Student: The target is a DUF1573 domain-containing protein from Bacteroidota.

Target sequence: MDFNNNADQMEAAATPEFSGPTTSISFTKTNHDFGTLKEGIRVNEKFKFTNTGSEPLIITNAKGSCGCTVPDYPRNPIPPGGTGEIVVEYNSTNRSGNVTNTVTITANTQPAETTLRISANVVKES

Starting minibinder: MSLEELFDLIDRLMQRIIRELMRQGNPELLQEATEDYQRFWQFRREYAERRARAARARRRRRSQ

Folding the sequences together gives this model.
């Protein structure tokens, strides 16, 4: 296979994430609106999921789009049919107005990445 | 065997080990194996990112 400058750019953008046996993850919801929040508080929401495939579900990473949005995920494998939760904390400090942030979950699934979203309308008191 | 093929083999073997440890009910080894797999995945991501940066750098040098 000949390699050229266009292939370099395409290769970088299309790096495979996954090569082993895969399973499926299903969330009961992938969006949550915290509604109106005061500036300077912390809130959280649980995103429940089920392993709907036939292999153990192994979450390898969870990352928020900013430091204000912090996910927590189970480190143990989830057996087929098993359930778990992603806990997403949002910190409204130094924020105002309508915000939308994401959490990206990486696992042995196809696709390897699943996106959760949170939103809020942050108001200052003064 | 290419490095990518080696990574694929390691991935398959580690998932097999985790599946067997779950069946056997060995929670201490299961936790260790799962942490090793997550570490392997992190290493693999970092490796792919470094390779992509190097490829971009090579392209810039050739365009000079």
């Amino acid at each position: 296979m000949d390699f050229n400058n266009n292939a370099d750019q395409m290769e970088a953008a299309a790096t495979p994430e996954f090569s082993g046996p895969t399973t499926s993850i299903s969330f009961t919801k992938t969006n949550h609106d915290f509604g109106t929040l005061k500036e300077g508080i912390r809130v959280n929401e649980k995103f429940k999921f089920t392993n709907t495939g036939s292999e153990p579900l192994i979450i390898t990473n969870a990352k928020g789009s900013c430091g204000c949005t912090v996910p927590d995920y189970p480190r143990n494998p989830i057996p087929p049919g098993g359930t778990g939760e992603i806990v997403v904390e949002y910190n409204s400090t130094n924020r105002s107005g309508n915000v939308t942030n994401t959490v990206t979950i990486t696992a042995n699934t196809q696709p390897a990445e699943t996106t959760l979203r949170i939103s809020a309308n942050v108001v200052k008191e003064s | 065997m290419s490095l990518e093929e080696l990574f694929d083999l390691i991935d398959r073997l580690m998932q097999r080990i985790i599946r067997e440890l779950m069946r056997q009910g060995n929670p201490e080894l299961l936790q260790e194996a799962t942490e090793d797999y997550q570490r392997f995945w992190q290493f693999r991501r970092e490796y792919a990112e470094r390779r992509a940066r190097a490829a971009r750098a090579r392209r810039r040098r050739r365009s000079q």

All structures and outcomes here are computed predictions, untested by experiment.

What happens when the binder takes I18->L, R19->N and R45->K?

Tutor: This variant is predicted to weaken binding greatly. In the parent, I18 rests against target I58 and P77, R19 forms a salt bridge with target E55, and R45 bonds to target T106 and E113. The variant cannot be placed reliably, so its contacts are unknown. Losing the charge at position 19 may matter, but no mutation can be singled out. The starting design remains the parent.

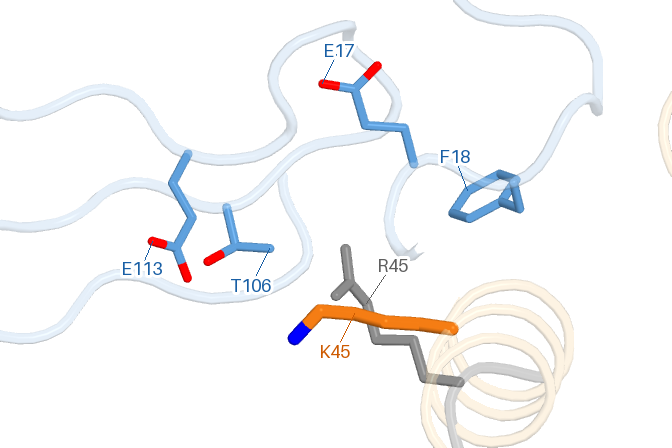
R45->K near target F18, T106 and E113, with the old side chain gray, the new one orange and target residues blue. In every panel, a dashed line is a polar contact in that particular model; the text follows the consensus of the predictions, so the two can differ.

Student: What about Q15->M, in the first helix?

Tutor: The calculation strongly favors it, and it becomes the parent. Glutamine hydrogen-bonds to target N108 and the backbone of P21. Methionine gives up those bonds, stays against P21 and also reaches target P56 and I58. A flexible nonpolar chain probably suits this hydrophobic patch better than an amide, which must shed water to bind.

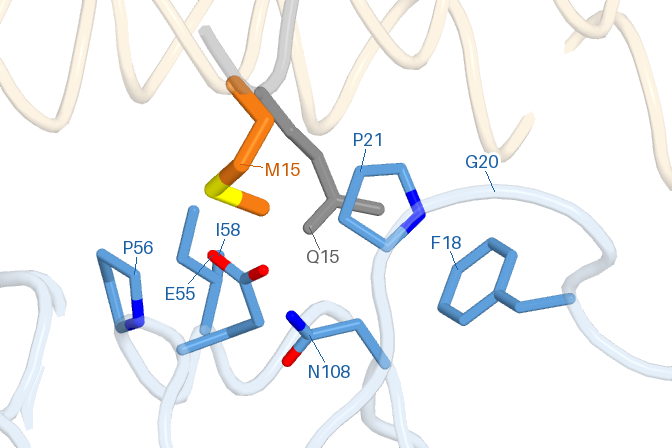
Q15->M among target P21, P56, I58 and N108.

Student: How do I18->M, R58->E and R59->V fare?

Tutor: Their predicted effect is negative, so they are dropped. Binder M18 still meets target I58 but loses isoleucine's contact with P77. V59 cannot keep arginine's salt bridge to target E11, while binder position 58 has no lasting contact either way. Either loss could contribute.

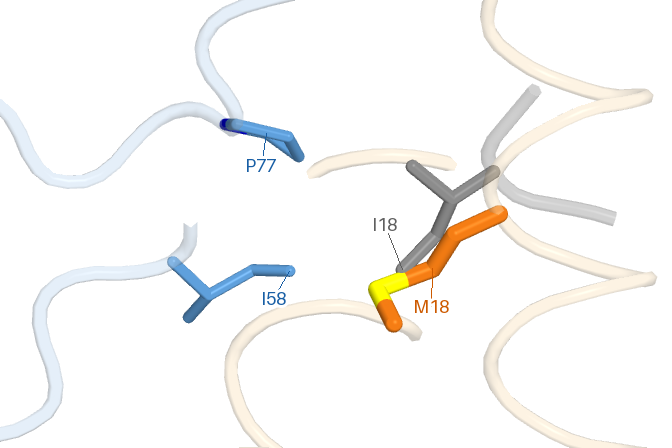
I18->M beside target I58 and P77.

Student: And Q38->F, R44->Y and R45->S, in the second helix?

Tutor: They are strongly disfavored, and the parent stays. Binder Q38 lies against target I58 and T60 and hydrogen-bonds to the backbone of I59. Phenylalanine cannot make that bond, and it meets target T60 and R75 in a shifted pose. Binder S45 loses the salt bridge to target E113, and Y44 loses a faint contact with target S19. The missing polar links may have helped align the helix.

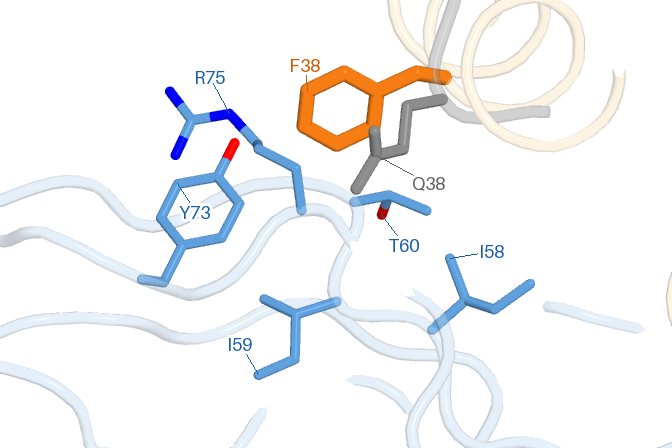
Q38->F with target I58, I59, T60 and R75.

Student: What does W41->M do?

Tutor: It is predicted to strengthen binding and is carried forward. Tryptophan contacts target F18 and T60, whereas methionine keeps only F18. That loss alone doesn't explain a gain. Perhaps the slimmer chain fits the aromatic ring more easily or leaves room for its neighbors.

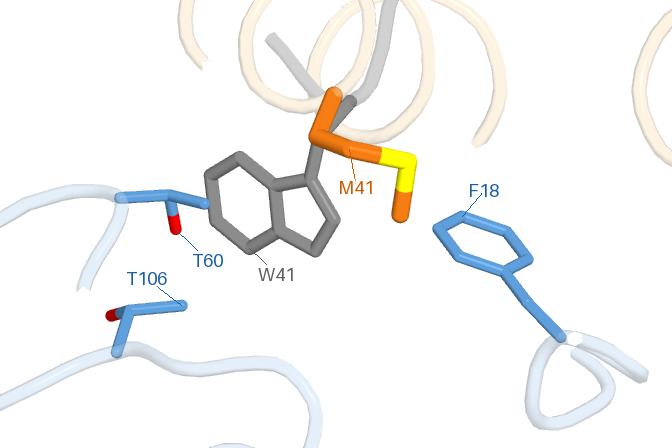
W41->M near target F18, T60 and T106.

Student: What comes of A54->R?

Tutor: Predicted binding is essentially unchanged. Neither side chain holds a contact with the target, so the added charge seems to have no partner. The parent keeps alanine.

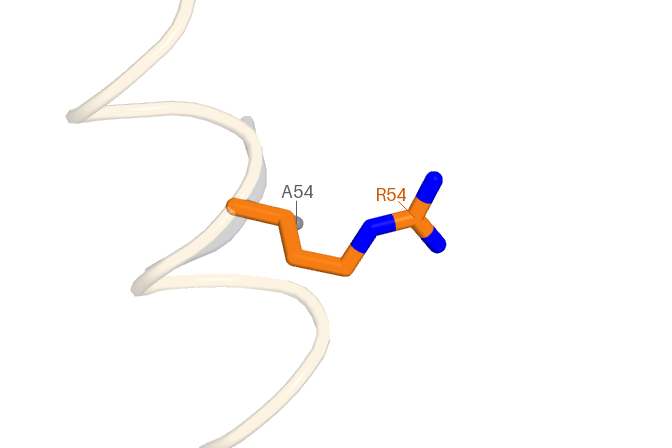
A54->R, with the old binder laid onto the new pose and no target residue near enough to draw.

Student: How about Q38->H alone?

Tutor: The calculation disfavors it, so glutamine stays. Histidine gives up target I58, T60 and the backbone bond to I59, instead touching target R75 and bonding to its backbone. The binder shifts, and its M41 picks up target T60. The new hydrogen bond apparently doesn't make up for leaving the original site.

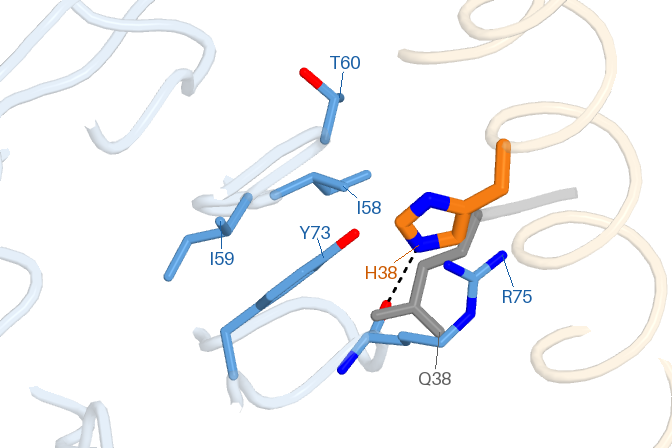
Q38->H with target I58, I59, T60 and R75.

Student: What follows from Y37->L, Q42->F and A52->H?

Tutor: The predicted effect is strongly negative, and none is kept. Binder Y37 leans on target I58, but L37 meets target F18 as the pose moves. F42 loses a slight contact with target T60, and H52 just grazes target E11. Binder D11 gains contacts with target F18 and S19, without rescuing the variant. The tyrosine may help seat the binder, though its role isn't isolated.

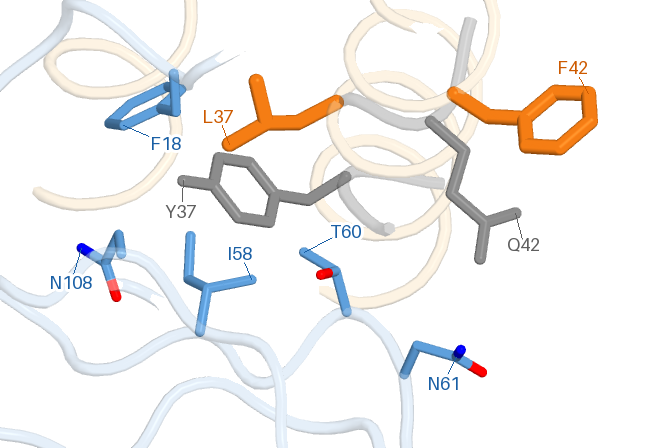
Y37->L and Q42->F near target F18, I58 and T60.

Student: And R12->F?

Tutor: It is predicted to weaken binding, so arginine remains. Both side chains lie against target P21, but with phenylalanine the pose shifts and binder M41 reaches target T60. Aromatic rings often sit well on proline, and these contacts don't explain the decline.

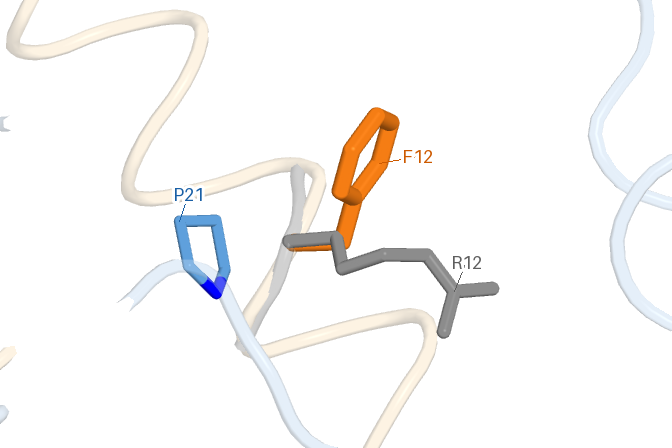
R12->F beside target P21, with the old binder laid onto the new pose.

Student: What about M15->H, Y37->W and R60->K?

Tutor: The calculation strongly disfavors them, and the parent stands. No dependable pose emerges. In the parent, M15 and Y37 both touch target I58, while R60 has no stable partner. A more polar histidine and a bulkier tryptophan may together spoil the fit around I58.

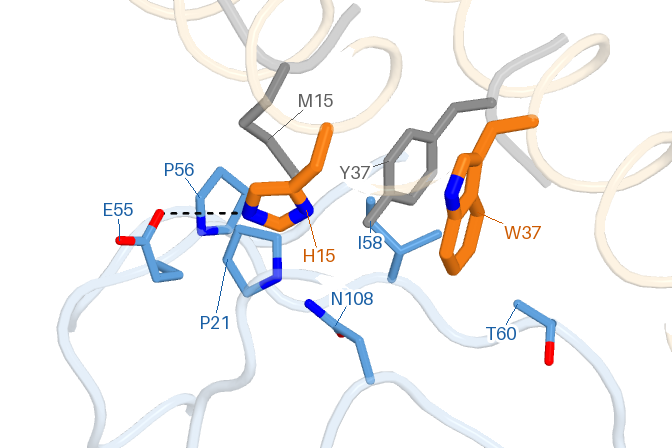
M15->H and Y37->W among target P21, P56, I58 and T60.

Student: What does R60->K do by itself?

Tutor: Its predicted effect is neutral, and it isn't adopted. Both residues are positive, and neither engages the target steadily. This points to the mutations at binder positions 15 and 37, singly or together, as the source of the previous loss.

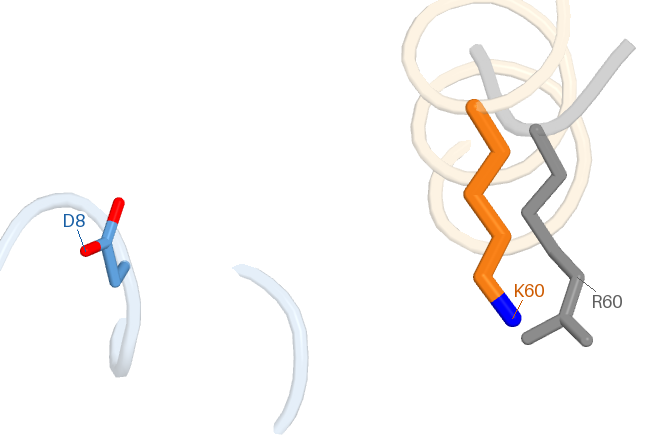
R60->K near target D8.

Student: How do R19->Y, R45->Q and A52->Y turn out?

Tutor: They are predicted to weaken binding sharply and are discarded. Binder Y19 keeps target P56 and adds P80, but loses the salt bridge to E55. In the current parent, R45 lies along target F18 and T106 and hydrogen-bonds to T60; glutamine retains none of this. Binder position 52 stays out of contact, and the pose shifts. Either arginine could matter, since each combines a long chain for packing with a charged tip.

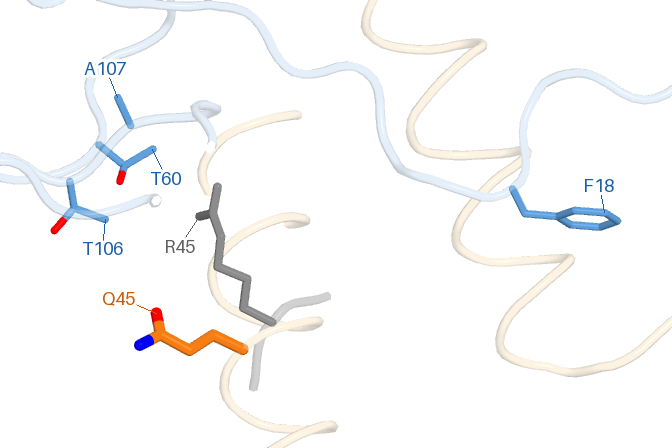
R45->Q with target F18, T60, T106 and A107.

Student: And Q38->T, Q42->N and E49->R?

Tutor: The predicted effect is positive, making this variant the parent. Binder T38 keeps target T60 but releases I58 and the backbone bond to I59. N42 hydrogen-bonds to the backbone of target T60, a residue that Q42 only brushes. R49 lightly touches target A14 and E113, where glutamate has no steady contact. The new backbone bond may replace the old one, and a positive charge may suit E113, but the credit belongs to the set.

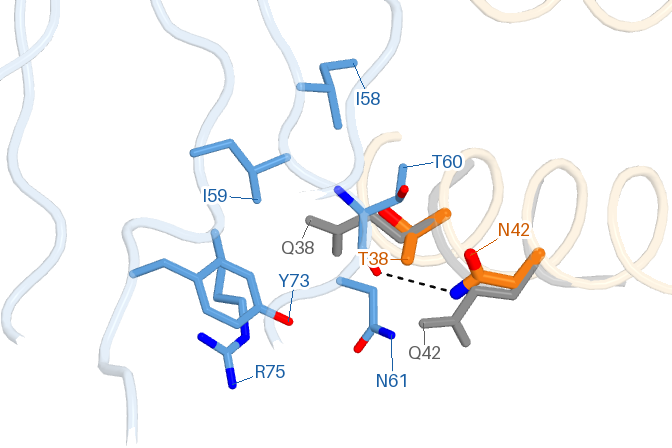
Q38->T and Q42->N near target I58, I59, T60 and N61.

Student: What happens with R56->Y?

Tutor: The calculation shows no real preference, so arginine stays. Tyrosine loses a glancing contact with target E11, which apparently contributes little.

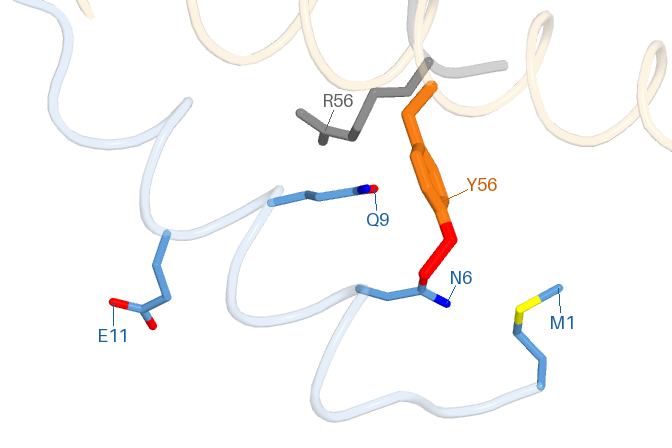
R56->Y near target N6, Q9 and E11.

Student: What about M22->T, Y37->H and R60->K?

Tutor: This variant is strongly disfavored and is set aside. Binder M22 spans target P56, P77 and P79, and the shorter threonine holds none of them. H37 still meets target I58, but binder I18 loses its contact there. K60 remains unengaged and is neutral alone in the earlier parent. Uncovering the prolines is a plausible cause, though histidine may share the blame.

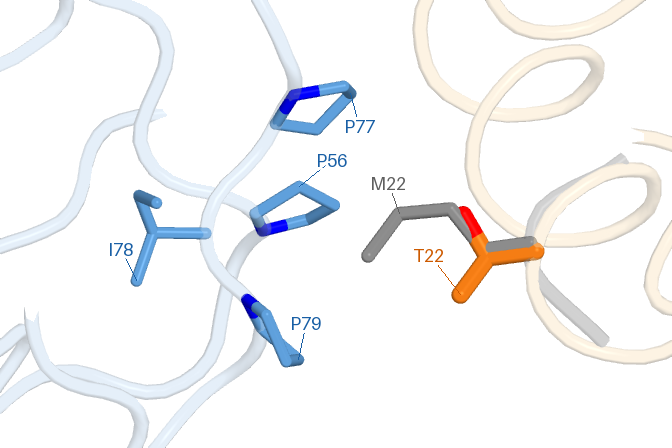
M22->T beside target P56, P77 and P79.

Student: How do D8->G, I18->R and R45->P fare?

Tutor: Their predicted effect is large and negative, so the parent is retained. The variant has no reliable placement, leaving only the old contacts to reason from. Glycine removes the side chain that bonds to target S19 and the G20 backbone. Arginine brings charge to a position facing nonpolar target I58 and P77. Proline can disrupt the helix and removes R45's reach to target F18, T60, T106 and A107. Any of these could be costly.

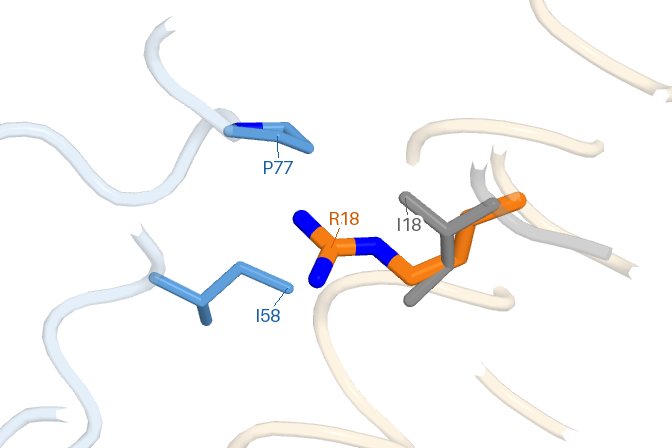
I18->R beside target I58 and P77, with the variant laid onto the earlier design's pose.

Student: And L30->M?

Tutor: Predicted binding stays about level, and leucine is kept. Both side chains rest on target P77, suggesting that either nonpolar shape serves. Binder Y37 gains contact with target T60, to no evident benefit.

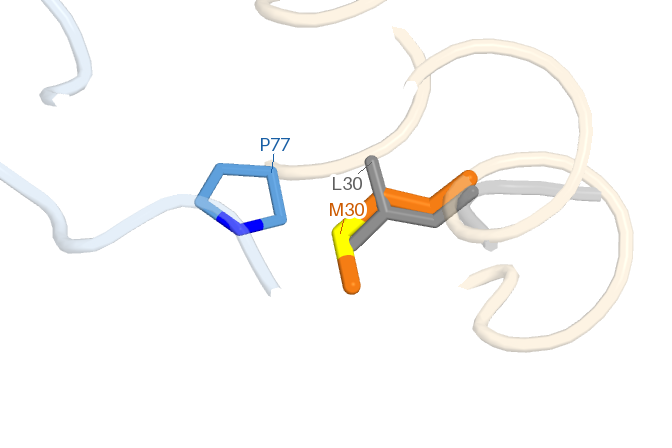
L30->M beside target P77.

Student: What do D11->A, R56->A and R60->H do?

Tutor: They make little difference to the prediction and aren't carried forward. Binder D11 only skims target G20 and P21, and alanine still skims P21. A56 loses a faint contact with target E11, H60 has no steady partner, and binder A48 slips off target F18. These contacts appear peripheral.

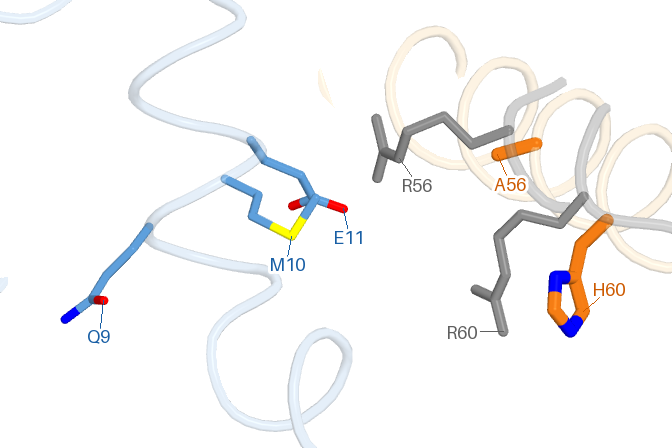
R60->H and R56->A near target Q9, M10 and E11.

Student: Which design is best overall?

Tutor: The one carrying Q15->M, Q38->T, W41->M, Q42->N and E49->R. It is predicted to bind far better than the start, and its interface is modelled with confidence.

Final sequence: MSLEELFDLIDRLMMRIIRELMRQGNPELLQEATEDYTRFMNFRREYARRRARAARARRRRRSQ

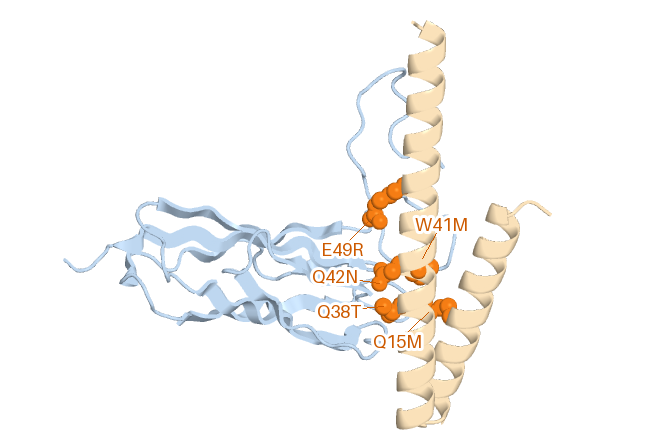
The final complex, with the target pale blue, the binder pale orange and side chains that differ from the start as orange spheres.

Student: What does this target want from a binder?

Tutor: The predictions favor nonpolar side chains over target I58 and the prolines P21, P56, P77 and P79. Binder M15 is the clearest case, with I18, M22, Y37 and either leucine or methionine at 30 completing the cover. Against target F18, methionine is favored over tryptophan at binder position 41.

Around that core, the favored design keeps polar anchors: D8 to target S19, R19 to target E55, and R45 to target T60 and A107. Variants replacing them do much worse, although each carries several mutations. Near target T60, the small polar T38 and N42 are favored as a set with R49.

The predictions argue against phenylalanine at binder position 12 and histidine at 38, and against combinations that shorten M22, put charge at 18, replace Y37 or introduce proline into the second helix. The mutations tried at binder positions 11, 54, 56 and 60 suggest that these sites, with little or no target contact, have little influence on predicted binding.